# Side-chain swaps in a nanobody against the Thermococcus onnurineus SUI1 homolog

The starting design is a nanobody (VHH) that sits on its target, the protein translation factor SUI1 homolog from Thermococcus onnurineus, mainly through CDR1 and CDR3.

Target sequence: MPRIVNPLDEMLFKEVLKEQQRIRVYIEKARYGKLKTIIEGIDEKEFDLEDIAKKLKAKLACGGTVKKGRIELQGDHREKVKKLLADLGFSEDLIEIE

Starting nanobody: QVQLVETGGGLVQPGGSLRLSCTASGFLFEFLTMHWVRQAPGKGLEWLSSINIEGDKTSYADSVKGRFTISRDNAKNTLYLQMNSLQPDDTAVYFCARTALGSRSGKMDYWGQGTQVTVSS

Folding the sequences together gives this model.
Amino acid sequence: MPRIVNPLDEMLFKEVLKEQQRIRVYIEKARYGKLKTIIEGIDEKEFDLEDIAKKLKAKLACGGTVKKGRIELQGDHREKVKKLLADLGFSEDLIEIE
Amino acid sequence: QVQLVETGGGLVQPGGSLRLSCTASGFLFEFLTMHWVRQAPGKGLEWLSSINIEGDKTSYADSVKGRFTISRDNAKNTLYLQMNSLQPDDTAVYFCARTALGSRSGKMDYWGQGTQVTVSS
């Protein structure tokens, strides 16, 4: 059957009405008094957190890891992370800095 | 603010060609997968083509394969669709769209206002 199914038709219009997930960006203490930035709330079933973390680490020139469904970045990057995530296609209105 | 602005639509005769442009602003265009979709009168959205961030991997719906070519210029934040051998059933509003970084489904989260392409003798 040569028919092409467009899998995006229903997702493009109907999913816009249902997107309500919040992303939390906050600080935790690391070893020796250092800080790390935690990004929590990006659903890893829908998003490849390792790919996102790779791009964030590159843009911020910092280390980091993905652990327990969270992205952890070395240093205090809260404001830069909010802007970067918005620039990478995540809704700024759903990103909370704590 | 995020913007996608499509241009280049118009009226063409069957067999003709058009090149559509989509200019992006307000986000990191070079990090996002981009797409062309269209909506013909009285029909739903039809995916046409996608292009990865480097521009070296492309995909096409069978209905346009061989006639349409997607490309991007990341330095100009611009996505293109070269359309050749246009036929009346290509008449539609054409939209460009983006997908957020890391998305597994390819869900599009933003699209432009579209540009009208009309193929008529």

The structures here are models, so read every effect on binding as computed rather than measured. Numbering is sequential along each chain and follows no antibody scheme.

CDR1 lies against the target's helical residues Lys55, Lys59, Asp87 and Leu88. CDR3 reaches from target Leu88 and Gly89 to the target loop spanning Glu44 to Asp48, making backbone hydrogen bonds in both places. Each variant is built on and compared with the parent, meaning the best design so far.

## Leu28→His + Arg98→Asn

Leu28 in CDR1 rests against target Asp87 and Leu88 and shares a backbone hydrogen bond with Asp87. Arg98 in CDR3 only grazes target Gly89. Together the swaps are predicted to destabilize the complex strongly, and no reliable pose emerges. Losing the hydrophobic leucine may be responsible, but the two effects cannot be separated here.

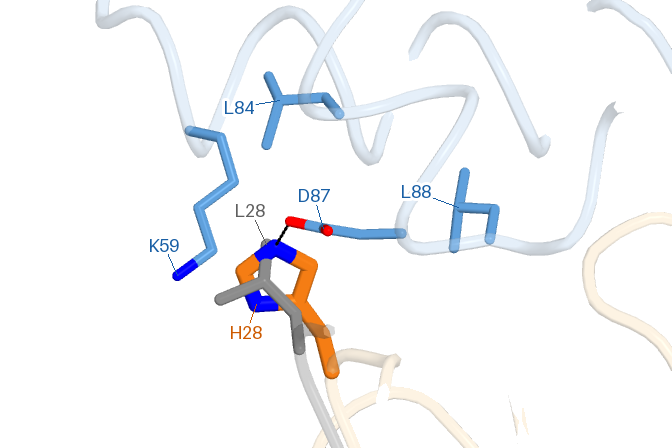
Leu28→His near target Lys59, Leu84, Asp87 and Leu88, with the old side chain gray, the new one orange and target residues blue. Here and below, any dashes link polar atoms that lie close in one sampled model; some don't hold up in repeat predictions, and the text doesn't count them.

## Leu28→Phe + Asp109→Ile

The same leucine beside target Asp87 and Leu88 becomes aromatic, while Asp109, in faint contact with target Gly89, loses its charge. The predicted effect is strongly negative, and the nanobody's placement becomes uncertain. A ring may fit poorly at position 28, though the CDR3 swap could also be at fault.

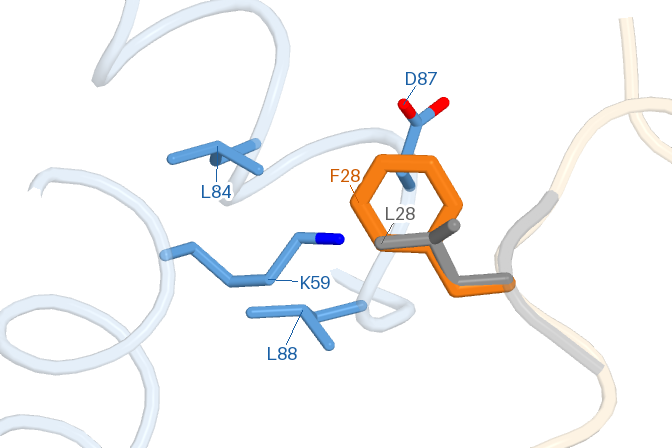
Leu28→Phe laid onto the parent's pose, with target Lys59, Leu84, Asp87 and Leu88.

## Leu28→Ser

Here a small polar residue replaces the leucine against target Asp87 and Leu88, with nothing else changed. This is computed to be highly unfavorable. There is no dependable pose to inspect, but serine could still make the backbone hydrogen bond, so leucine's hydrophobic side chain is probably what is missed.

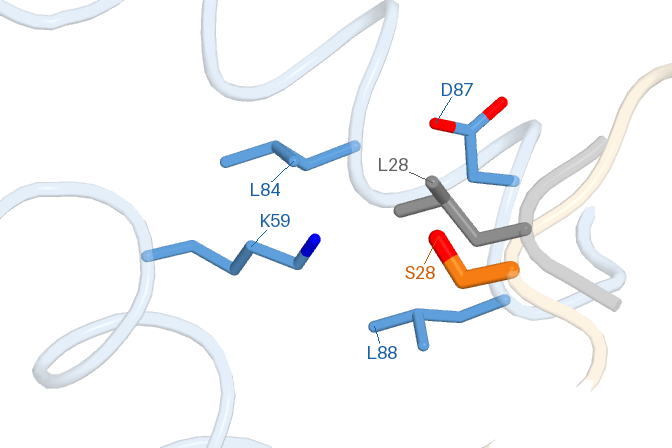
Leu28→Ser beside target Lys59, Leu84, Asp87 and Leu88.

## Ala100→Pro + Leu101→Gly

In CDR3, Ala100 lies on target Gly89. Leu101 contacts target Ile52, Lys55 and Leu88, and its backbone bonds to that of Leu88. The pair is predicted to stabilize the complex greatly, and this variant becomes the parent.

Pro100 keeps the Gly89 contact, while Gly101 keeps only the hydrogen bond. The nanobody resettles and CDR1 gains contacts: Leu28 reaches target Lys59, Glu30 forms a salt bridge with that lysine, and the Phe31 backbone bonds to target Lys55. Removing a bulky leucine may let CDR1 seat better, and proline may stiffen CDR3, but neither swap is tested alone.

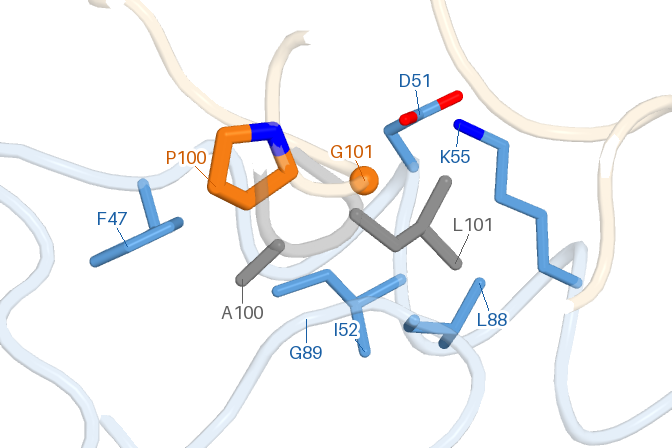
Ala100→Pro + Leu101→Gly with target Phe47, Asp51, Ile52, Lys55, Leu88 and Gly89.

## Ser105→Ala

This swap removes the hydroxyl from Ser105, a CDR3 residue that just brushes target Glu46. It is predicted to be deleterious, so serine stays. Alanine makes the same light contact, while framework Trp111 loses touch with target Met11. The local contacts do not explain the result.

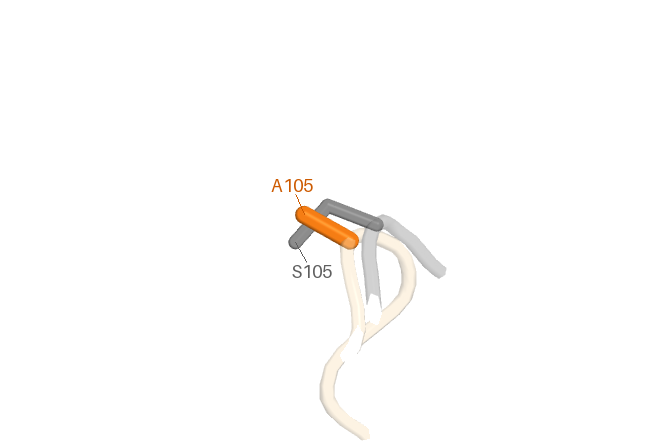
Ser105→Ala, with no target residue close enough to be drawn.

## Phe31→Trp

Phe31 in CDR1 nestles against target Lys55, Lys59 and Leu88, with a hydrogen bond from its backbone to Lys55. Enlarging the ring is computed to be very unfavorable.

Tryptophan reaches the same residues, but the pose changes and the hydrogen bond disappears. Binder Leu28 also leaves target Lys59 and Leu88, and binder Trp111 leaves target Met11. The indole seems too large to sit here without displacing its neighbors.

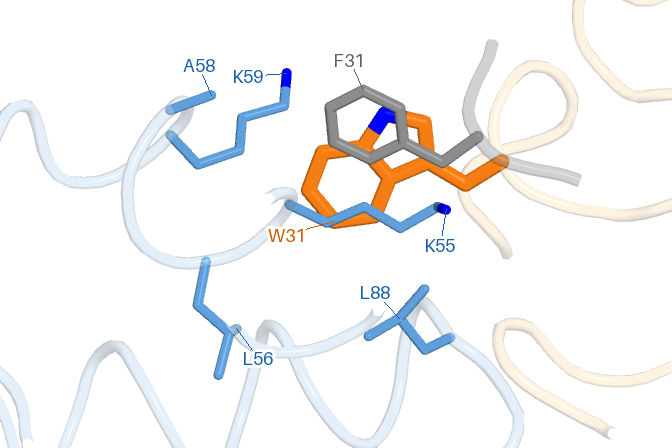
Phe31→Trp among target Lys55, Leu56, Ala58, Lys59 and Leu88.

## Gly26→Gln + Leu32→Val + Arg98→Leu

Leu32 in CDR1 leans on target Leu88, whereas Gly26 and Arg98 only skim target Asp87 and Gly89, respectively. The combination has a large negative predicted effect and gives no trustworthy pose. Valine may be too short to reach the target leucine, or either of the other swaps may disturb a loop.

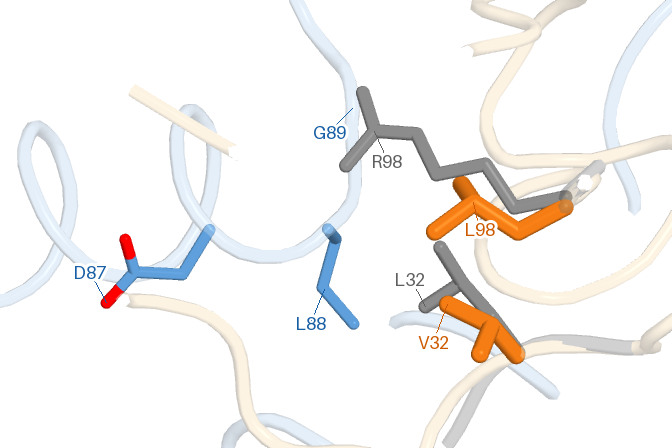
Leu32→Val + Arg98→Leu laid onto the parent's pose, with target Asp87, Leu88 and Gly89.

## Gly102→Tyr

Gly102 in CDR3 uses its backbone to hydrogen-bond with target Asp51 and the backbone of target Asp48. Tyrosine here is predicted to be severely deleterious, leaving the binding mode unresolved. With the chains so close, there is probably little room for a ring.

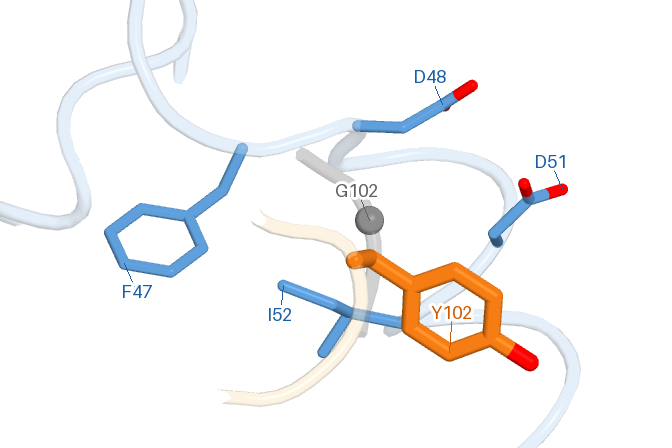
Gly102→Tyr beside target Phe47, Asp48, Asp51 and Ile52.

## Phe27→Arg + Phe31→Tyr + Ser50→Thr

In the parent, Phe27 lightly touches target Asp87, Phe31 lies against target Lys55, Lys59 and Leu88, and Ser50 in CDR2 grazes target Pro2. These swaps are predicted to destabilize the complex sharply, and the nanobody cannot be placed reliably. An added hydroxyl might crowd position 31, as tryptophan appears to, but the other swaps could matter as much.

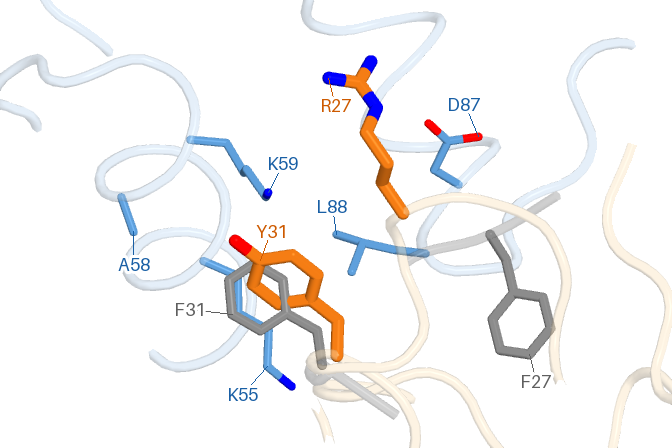
Phe27→Arg + Phe31→Tyr laid onto the parent's pose, with target Lys55, Ala58, Lys59, Asp87 and Leu88.

## Gly101→Ala

Gly101 holds target Leu88 through a backbone hydrogen bond alone. Adding a methyl group is predicted to be beneficial, and Ala101 is carried forward.

Alanine keeps the bond and adds packing against that leucine. As the pose adjusts, binder Leu28, Leu45 and Trp111 lose contact with target Leu88, Pro7 and Leu8, respectively. The methyl plausibly fills a small gap and limits backbone flexibility, outweighing those losses.

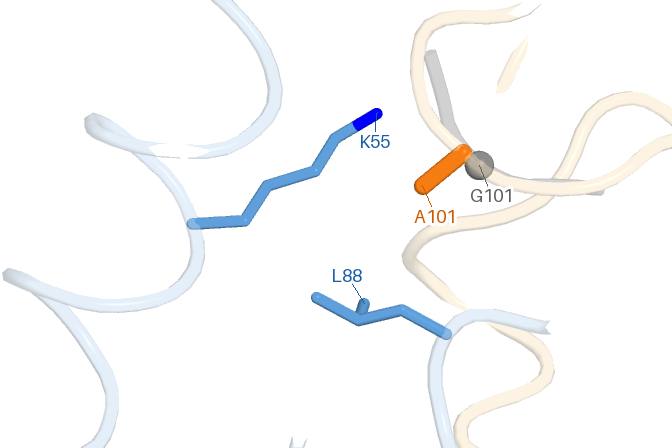
Gly101→Ala next to target Lys55 and Leu88.

## Ile53→Asp + Lys57→Arg + Lys107→Tyr

In CDR2, Ile53 brushes target Lys55 and Lys57 has no consistent partner. Lys107 in CDR3 forms a salt bridge with target Glu19. The predicted effect is positive, and all three swaps enter the parent.

In an altered pose, Asp53 forms a salt bridge with target Lys55, although it also approaches the like charge of target Asp51. Arg57 remains unengaged. Tyr107 lies against target Arg3, Val16, Glu19 and Phe47 and hydrogen-bonds to target Gln20. Framework Trp47 and Trp111 pick up target Ile4 and Pro7, respectively. Either the new charge pair or the broader packing could account for the gain.

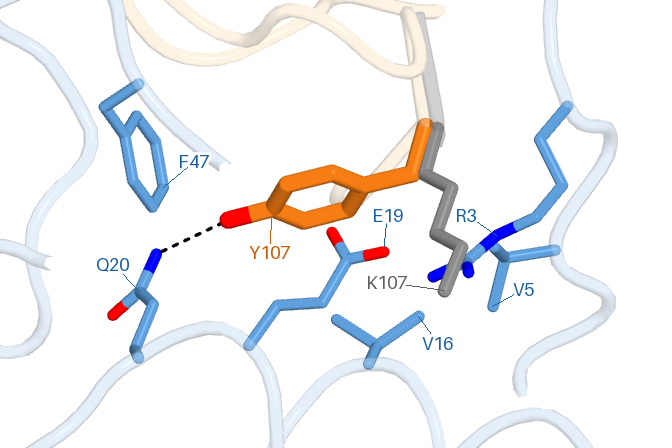
Lys107→Tyr with target Arg3, Val5, Val16, Glu19, Gln20 and Phe47.

## Tyr107→Arg

A positive charge returns to position 107, where tyrosine contacts target Arg3, Val16, Glu19, Gln20 and Phe47. The swap is predicted to be roughly neutral, and the parent keeps tyrosine.

Arginine finds no lasting partner, the nanobody moves, and the framework contacts just gained disappear. Tyrosine's many contacts therefore seem dispensable. That hints at a role for CDR2 in the preceding gain, without isolating one.

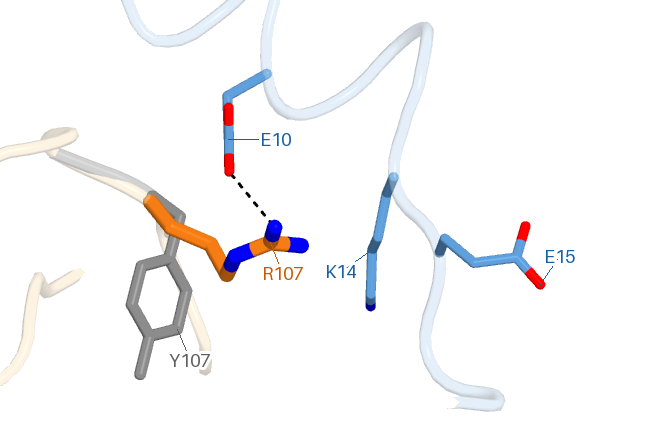
Tyr107→Arg with the parent laid onto the new pose, showing target Glu10, Lys14 and Glu15.

## Met108→Ile

Met108 in CDR3 runs along target Pro2 and Ile4 and pairs its backbone with that of target Arg3. The computed effect is about neutral, so methionine stays. Isoleucine gives up these contacts and merely grazes target Glu15, while binder Trp111 loses target Pro7. This grip on the target's N-terminus apparently contributes little.

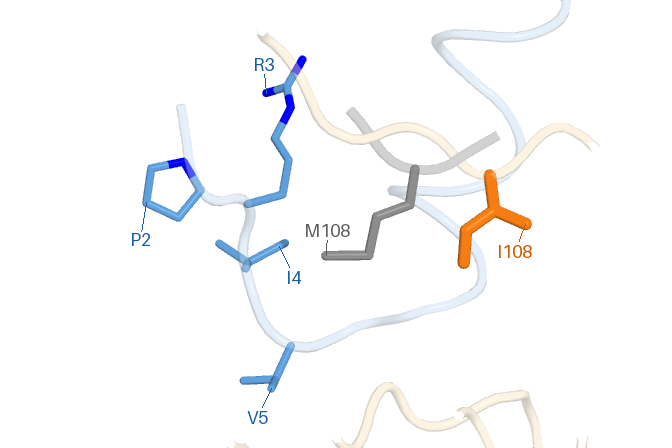
Met108→Ile beside target Pro2, Arg3, Ile4 and Val5.

## Arg104→Met + Gly106→Arg

Arg104 in CDR3 stretches across target Glu46, Phe47 and Asp48. Its side chain hydrogen-bonds to the target backbone at Glu44 and Phe47, and its own backbone pairs with Glu46. Gly106 skims target Pro2 and Arg3. This variant is computed to be unfavorable.

Met104 preserves the packing and backbone pairing but lacks the side-chain hydrogen bonds, and Arg106 has no regular contact. With the pose displaced, binder Trp47 loses target Ile4 and binder Tyr107 loses target Phe47. The missing guanidinium at 104 is a likely cause, though replacing glycine may also strain the loop.

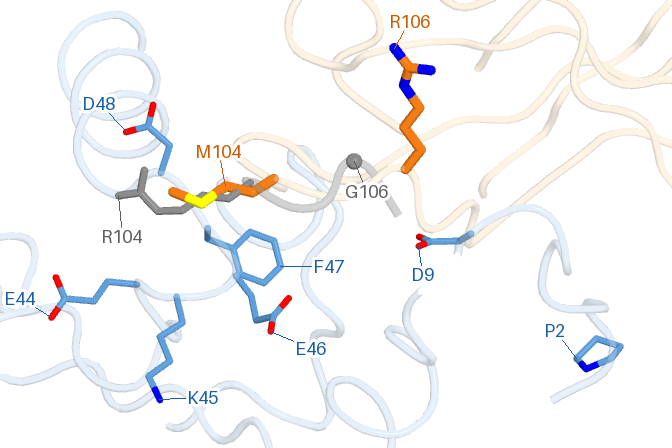
Arg104→Met + Gly106→Arg with target Pro2, Asp9 and Glu44 through Asp48.

## Arg98→Gly

This swap strips the side chain from Arg98, at the base of CDR3, whose only target contact is a marginal one with Gly89. It is predicted to destabilize the complex severely, and no convincing pose remains. So slight a contact cannot explain this, and arginine may instead support the loop's shape. Its loss could also have hurt the earlier variants carrying asparagine or leucine here.

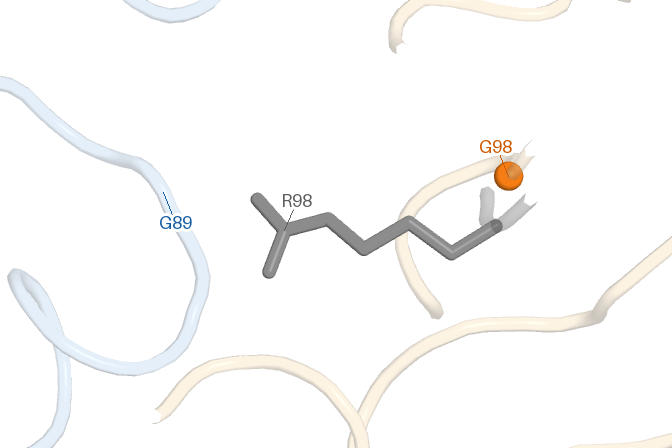
Arg98→Gly near target Gly89.

## Gly102→Asp

An acidic side chain is added where the Gly102 backbone bonds to target Asp48 and Asp51. The predicted effect is strongly negative.

Asp102 keeps the bond to target Asp48, presses against target Asp51 and Ile52, hydrogen-bonds to the Ile52 backbone and forms a salt bridge with target Lys55. However, the bond to Asp51 gives way to a close approach of like charges, and binder Trp111 loses target Pro7. Repulsion probably adds to the cost, but since uncharged tyrosine also fares badly, a need for glycine's small size or flexibility best fits both results.

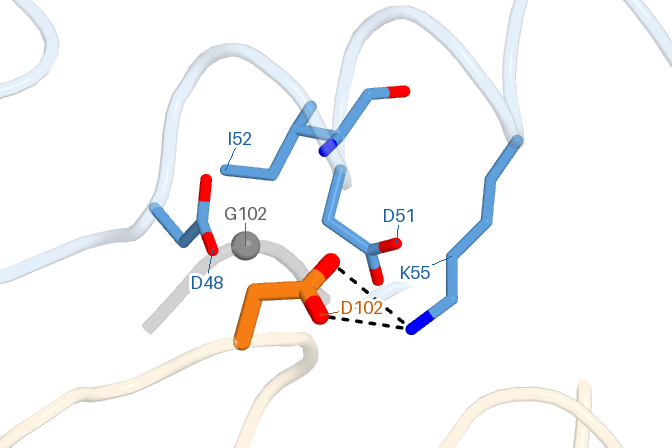
Gly102→Asp among target Asp48, Asp51, Ile52 and Lys55.

## Ile53→Asp + Lys57→Arg + Ala100→Pro + Leu101→Ala + Lys107→Tyr

The best design overall carries these five swaps, which together are predicted to stabilize the complex greatly relative to the start. Its interface is modeled with confidence.

Final nanobody: QVQLVETGGGLVQPGGSLRLSCTASGFLFEFLTMHWVRQAPGKGLEWLSSINDEGDRTSYADSVKGRFTISRDNAKNTLYLQMNSLQPDDTAVYFCARTPAGSRSGYMDYWGQGTQVTVSS

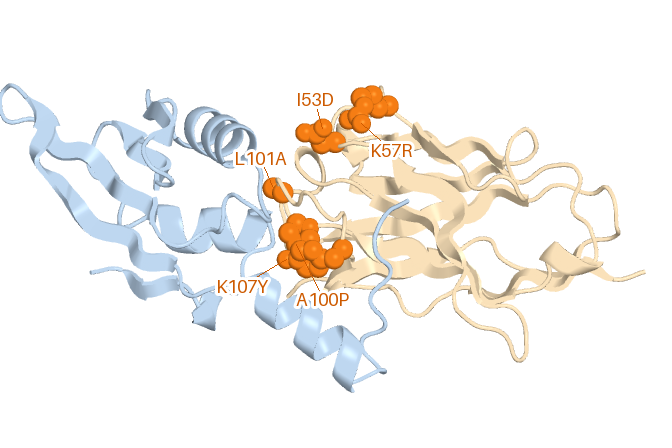
The whole final complex, with the target pale blue, the binder pale orange and side chains that differ from the start as orange spheres.

## What this target wants from a binder

The predictions favor a close hydrophobic fit of CDR1 against target Lys55, Lys59, Asp87 and Leu88, with leucine at binder position 28 and phenylalanine at 31. Binder Leu32 and the acidic Glu30 and Asp53 complement that surface, though none is tested alone.

In CDR3 they favor a compact Pro100, Ala101 and Gly102 segment that brings the backbone close enough to hydrogen-bond with the target. They also favor keeping Arg98 and Ser105 despite their sparse contacts, and probably Arg104 for its bonds to the target loop. Binder positions 107 and 108 look more tolerant.

The swaps to avoid, on these predictions, are a small polar residue at 28, a larger ring at 31, bulk or negative charge at 102, and removal of the arginine at 98.